User: A phenylalanine set among methionines and leucines marks the site on my target, a DUF2059 domain-containing protein from Oscillatoriales.

Target: MLKRILFIGLTSSLFFLCPDVSNAQTSLVSSEVGVKVSQQIPEDKRQLIEEFLELTGGERTFQQVSQAMLSQMEQQFGAMLNSDLGSQQLSPQERQQMAANLSREMNRITQKYNRLFLERIDYQKIVEQVYYPLYDKYFSKEDLQVLIDFYQSPTGQKTIEVMPQLLQESIQRTTQVIGPTITSIMQEIIAEELKRLNR

Starting minibinder, 82 residues: SREEMRDRAIEEKLRILRELKKDATPEERVLINFGISNLQQMQKIYAAMPDASPEEQASMARSIFSNILGVHMAVEALMRLL

How do they meet?

Reply: That residue, the target's Phe77, lies against the binder's second helix. The first helix lies along the target's N-terminal stretch, and the third contacts both that stretch and the target's later helices. All structures and outcomes here are computed predictions, and none comes from an assay.

User: My budget only covers mutants that improve binding. Does asparagine in place of the binder's Pro26 qualify?

Reply: It doesn't; predicted binding is flat. This second-helix proline touches target Gln88, Leu90 and Met98, and its backbone hydrogen-bonds to Gln88. Asparagine also bonds to Gln88 and loses only Leu90. The starting sequence remains the working design.

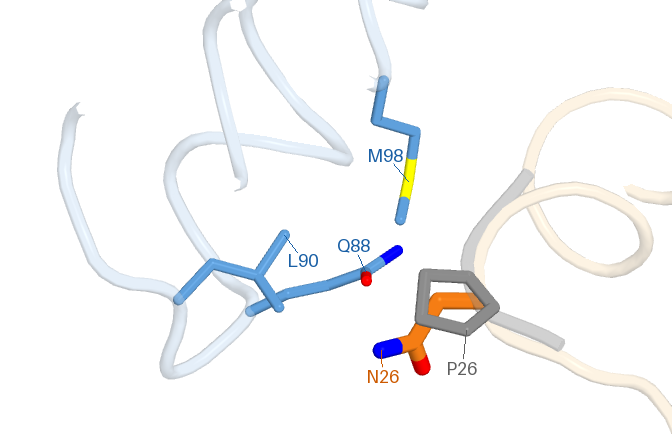
Asparagine (orange) in place of Pro26 (gray), with target Gln88, Leu90 and Met98 (blue). Throughout, dashed lines are the polar contacts of just the one model drawn; the text goes by what most predictions agree on, which may be fewer bonds.

User: Does phenylalanine in place of the binder's Met73 weaken or strengthen its grip?

Reply: It strengthens the predicted grip. From the third helix, methionine contacts the target's own Met73, plus Met106, Ile109, Thr110 and Tyr113. Phenylalanine keeps Met106 and Ile109 and trades the others for Phe77 and Glu105, while binder Ser66 and Leu69 gain contacts nearby. A rigid ring probably suits this largely hydrophobic patch. Phe73 joins the working design.

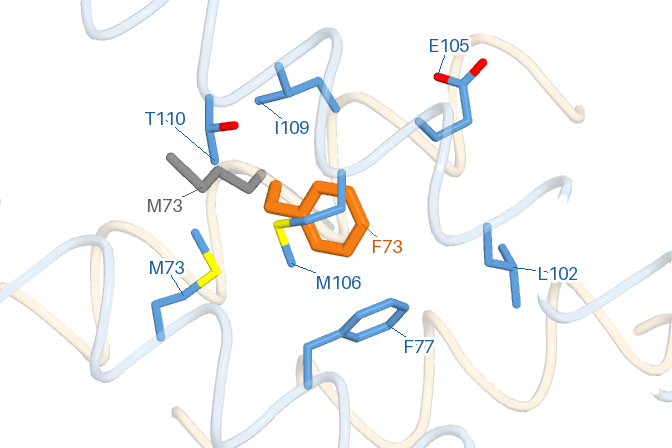
Phenylalanine in place of binder Met73, with target Met73, Phe77, Met106 and Ile109.

User: Should I prioritize histidine in place of Phe34?

Reply: No; predicted binding falls. On the second helix, Phe34 rests against target Met73, Gln76, Phe77 and Met80. Histidine loses both methionines, suggesting that a smaller, more polar ring covers this greasy surface less well.

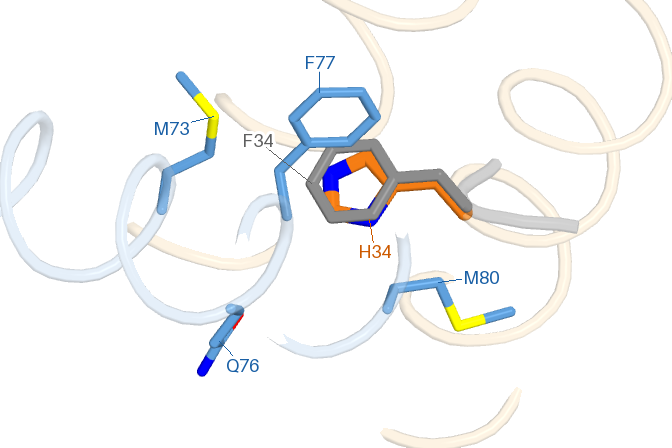
Histidine in place of Phe34, with target Met73, Gln76, Phe77 and Met80.

User: With leucine in place of Phe34, does binding go down?

Reply: Yes, predicted binding drops sharply. No reliable bound arrangement emerges, so leucine's contacts cannot be compared with phenylalanine's. Taken with histidine, this suggests the position needs a side chain both large and nonpolar. Phe34 stays.

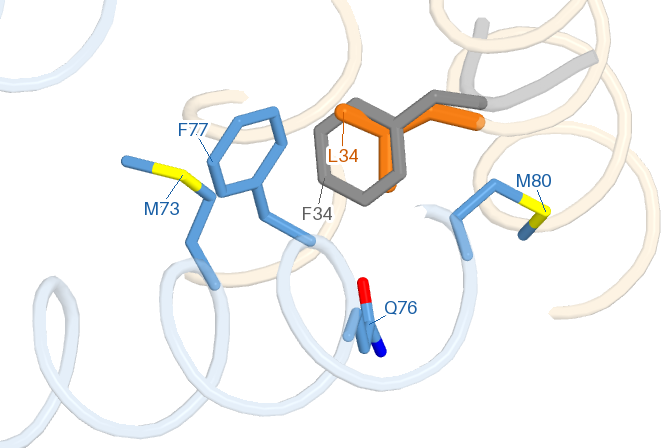
Leucine in place of Phe34, with target Met73, Gln76, Phe77 and Met80.

User: Does valine in place of Ser66 leave binding intact?

Reply: Yes, and it is predicted to improve it. This third-helix serine hydrogen-bonds to the backbone of target Met69 and Met73 and touches Gln72. Valine gives up those bonds and nestles against all three residues, while binder Arg62 gains a hydrogen bond to target Gln72. Nonpolar contact beside the methionines seems worth more than the hydroxyl. Val66 is carried forward.

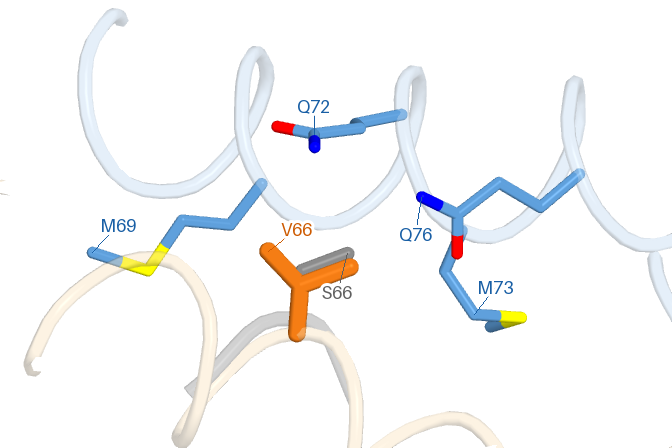
Valine in place of Ser66, with target Met69, Gln72 and Met73.

User: Categorise this mutant's effect on affinity: histidine in place of Lys13, methionine in place of Phe34 and valine in place of Ile68.

Reply: Affinity-reducing, as modelled. On the first helix, Lys13 hydrogen-bonds to the backbone of target Gly9, Leu10 and Ser12; histidine keeps only the Leu10 bond and adds one to Ser13. Binder Met34 loses target Gln76 and Met80 but reaches Met106. On the third helix, Val68 touches target Leu17 and Cys18 as isoleucine does. Losing Phe34 is a plausible cause, but this mutant cannot separate the changes. None is kept.

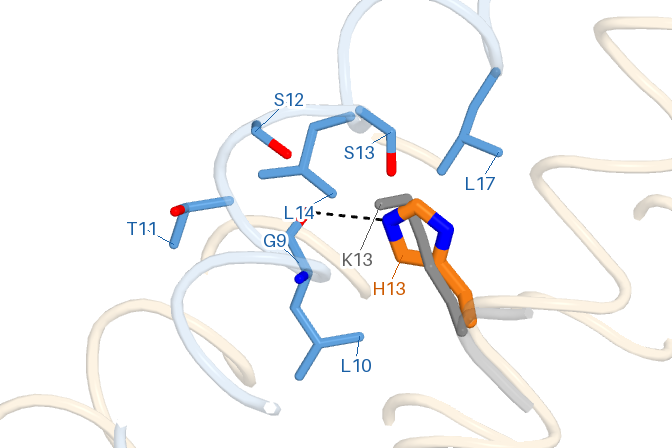
Histidine in place of Lys13, with target Gly9, Leu10, Ser12 and Ser13.

User: Does serine in place of Glu76 earn room in my budget?

Reply: It doesn't; computed binding is flat. Glu76, on the third helix, forms salt bridges with target Arg108 and Lys112 and leans on Ile109. Serine merely grazes Ile109, so the bridges apparently add little, perhaps because water competes for those charges.

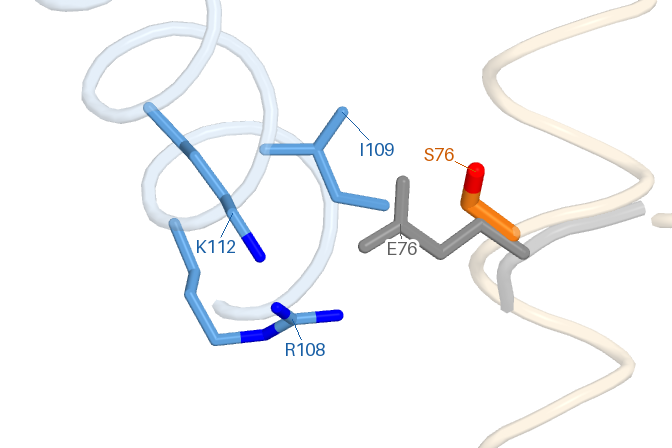
Serine in place of Glu76, with target Arg108, Ile109 and Lys112.

User: Does valine in place of Met5 loosen or tighten the grip?

Reply: Neither; the modelled grip is essentially unchanged. Either side chain reaches target Phe16 from the first helix. Binder Arg2 gains a salt bridge with target Asp20, without evident benefit.

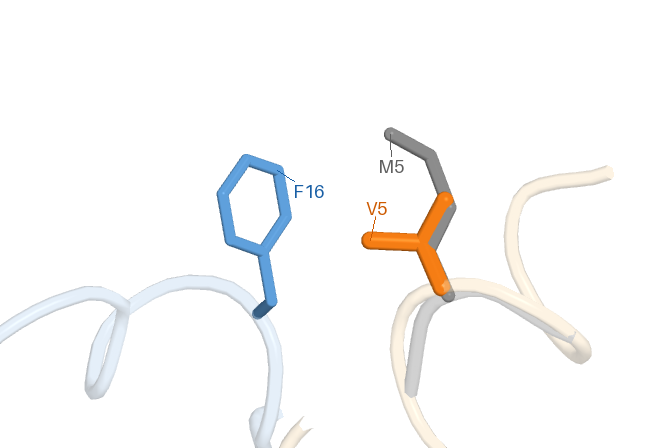
Valine in place of Met5, with target Phe16.

User: Does serine in place of Gln57 deserve priority?

Reply: Not particularly; expected binding is unchanged. Neither residue makes lasting contact with the target from this third-helix position.

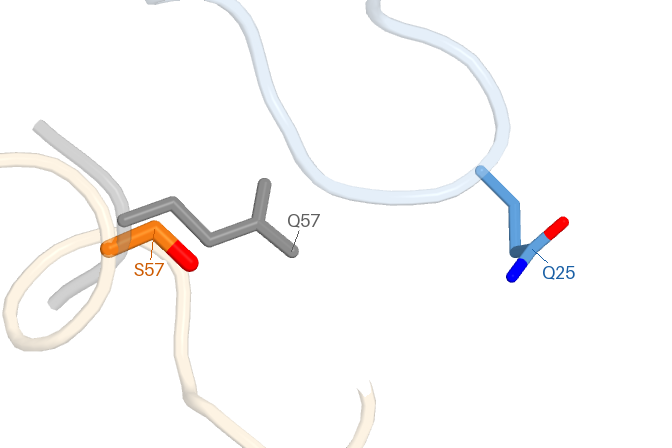
Serine in place of Gln57, with target Gln25.

User: Does binding fall with methionine in place of Lys13?

Reply: No, it is predicted to stay level. Methionine gives up lysine's hydrogen bonds to the target backbone but still lies against target Leu10, Leu14 and Leu17, and adds Ser13. Binder Ala9 and Val71 gain contacts, while some around target Cys18 and Pro19 disappear. The new packing may offset the losses.

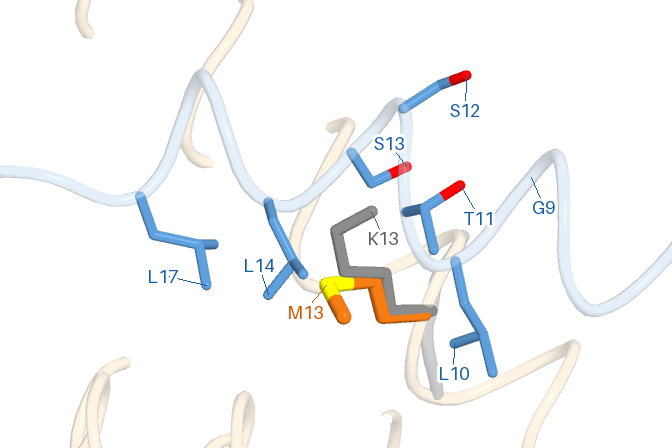
Methionine in place of Lys13, with target Leu10, Ser13, Leu14 and Leu17.

User: Does binding survive alanine in place of Glu76?

Reply: Yes, predicted binding is essentially untouched. Alanine keeps the contact with target Ile109 and drops the salt bridges, which again look dispensable.

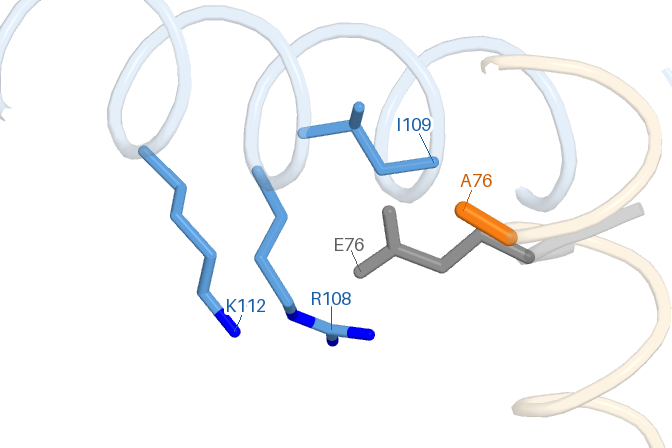
Alanine in place of Glu76, with target Arg108, Ile109 and Lys112.

User: How would you classify leucine in place of Val30?

Reply: Affinity-neutral, by prediction. On the second helix, Val30 sits among target Phe77, Leu81, Asp84, Leu85 and Leu102. Leucine exchanges Leu85 for Met80, and binder Pro26 and Asn33 lose their hydrogen bonds to the target. The extra bulk seems to rearrange the fit without improving it.

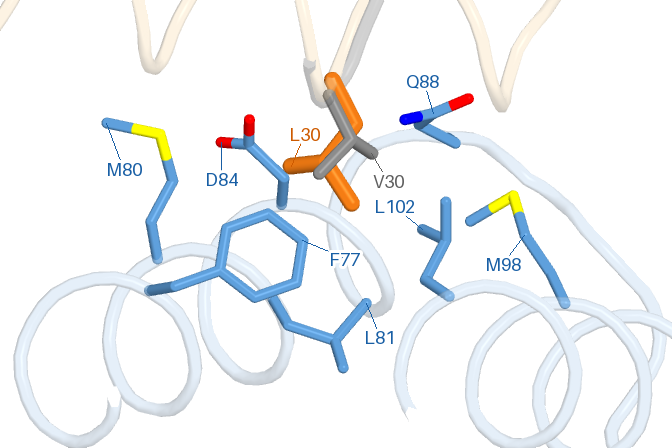
Leucine in place of Val30, with target Phe77, Met80, Leu81, Asp84 and Leu102.

User: Does isoleucine in place of Glu76 qualify as an improvement worth paying for?

Reply: It doesn't; modelled binding is flat. Isoleucine loses the salt bridges and, like alanine, contacts only target Ile109. A larger hydrophobic group apparently finds nothing more to hold here.

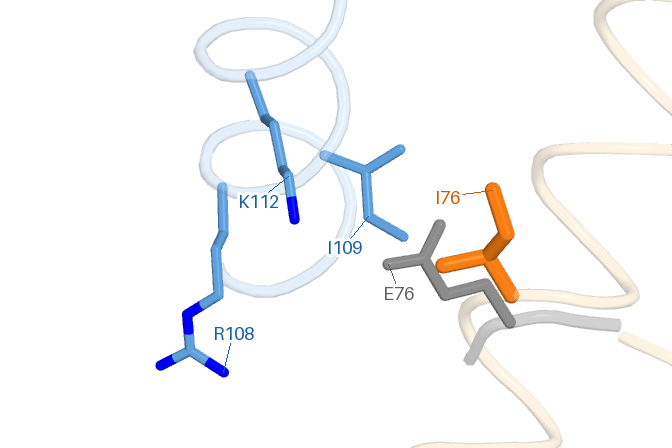
Isoleucine in place of Glu76, with target Arg108, Ile109 and Lys112.

User: Is the grip weaker or stronger with methionine in place of Gln57?

Reply: Neither; the computed grip is about the same. Like glutamine, methionine never settles against the target, so its greater hydrophobicity seems to go unused.

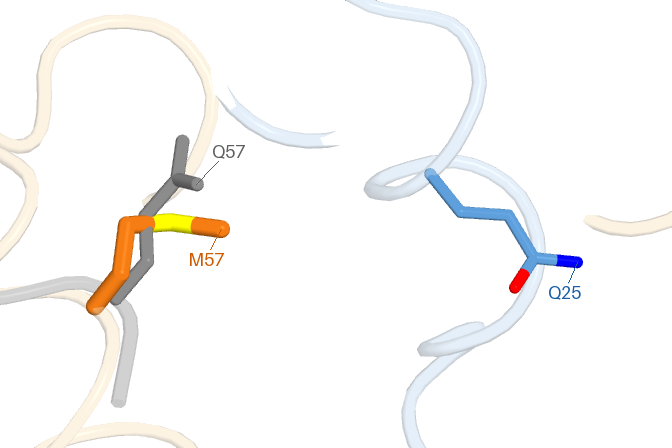
Methionine in place of Gln57, with target Gln25.

User: Should I move alanine in place of Arg80 up my list?

Reply: There is no particular reason to; predicted binding is unchanged. Late in the third helix, Arg80 forms a salt bridge with target Glu105 but also sits near the positive Arg108. Alanine hardly reaches either, so losing an attraction and a repulsion together may cancel out.

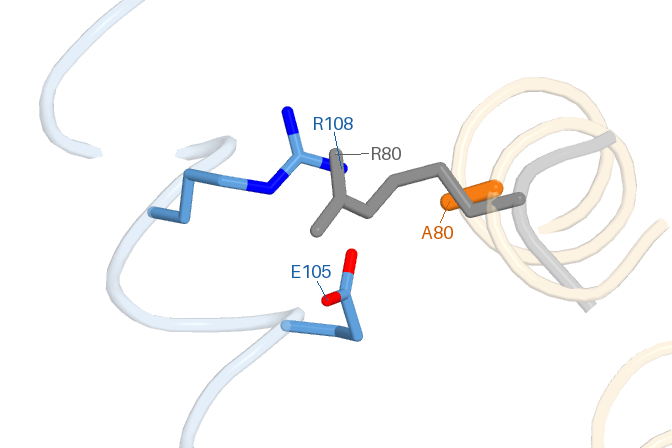
Alanine in place of Arg80, with target Glu105 and Arg108.

User: With threonine in place of Ala61, tyrosine in place of Arg62 and tyrosine in place of Val71, does binding go down?

Reply: No, predicted binding goes up instead. All three lie on the third helix. Thr61 touches target Pro19, as alanine does. Tyr62 stays against target Met69 and trades arginine's hydrogen bond with Gln72 for one to the Met69 backbone. Where Val71 has no stable contact, Tyr71 reaches target Leu10 and Leu17 and bonds to the Leu10 backbone, while binder Lys13 loses its own bond there. The tyrosines may help by combining a broad ring with a hydroxyl, but no single change can be credited. All three enter the working design.

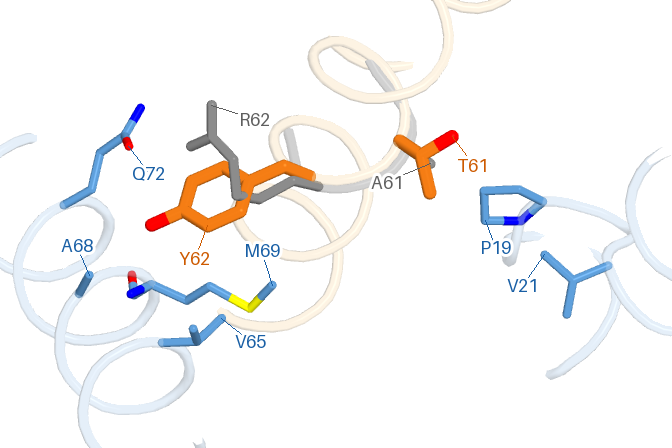
Tyrosine in place of Arg62 and threonine in place of Ala61, with target Pro19, Met69 and Gln72.

User: Which design comes out best overall?

Reply: The one carrying Thr61, Tyr62, Val66, Tyr71 and Phe73, with every other residue as at the start. It is predicted to bind far better than the starting design, and its interface is modelled with confidence.

Its sequence: SREEMRDRAIEEKLRILRELKKDATPEERVLINFGISNLQQMQKIYAAMPDASPEEQASMTYSIFVNILGYHFAVEALMRLL

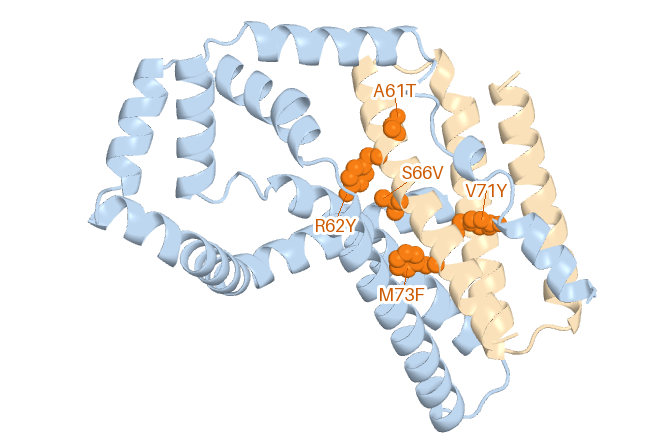
The final complex, with the target pale blue, the binder pale orange and side chains that differ from the start as orange spheres.

User: What does this target want from a binder?

Reply: The predictions favor nonpolar coverage of its methionine-rich helical surface. On the binder, that means phenylalanine at 34 beside target Phe77 and Met80, phenylalanine at 73 against target Met106 and Ile109, and valine at 66 by target Met69 and Met73. Position 30 accepts valine or leucine, and position 13 lysine or methionine along the target's N-terminal leucines. They also favor, as a set, threonine at 61 with tyrosines at 62 and 71 that reach the target's backbone.

They show little to gain from the changes tried at binder positions 5, 26 and 57, and little dependence on the salt bridges from 76 and 80. What they argue against most is putting a smaller side chain, whether polar histidine or aliphatic leucine, in place of the binder's Phe34.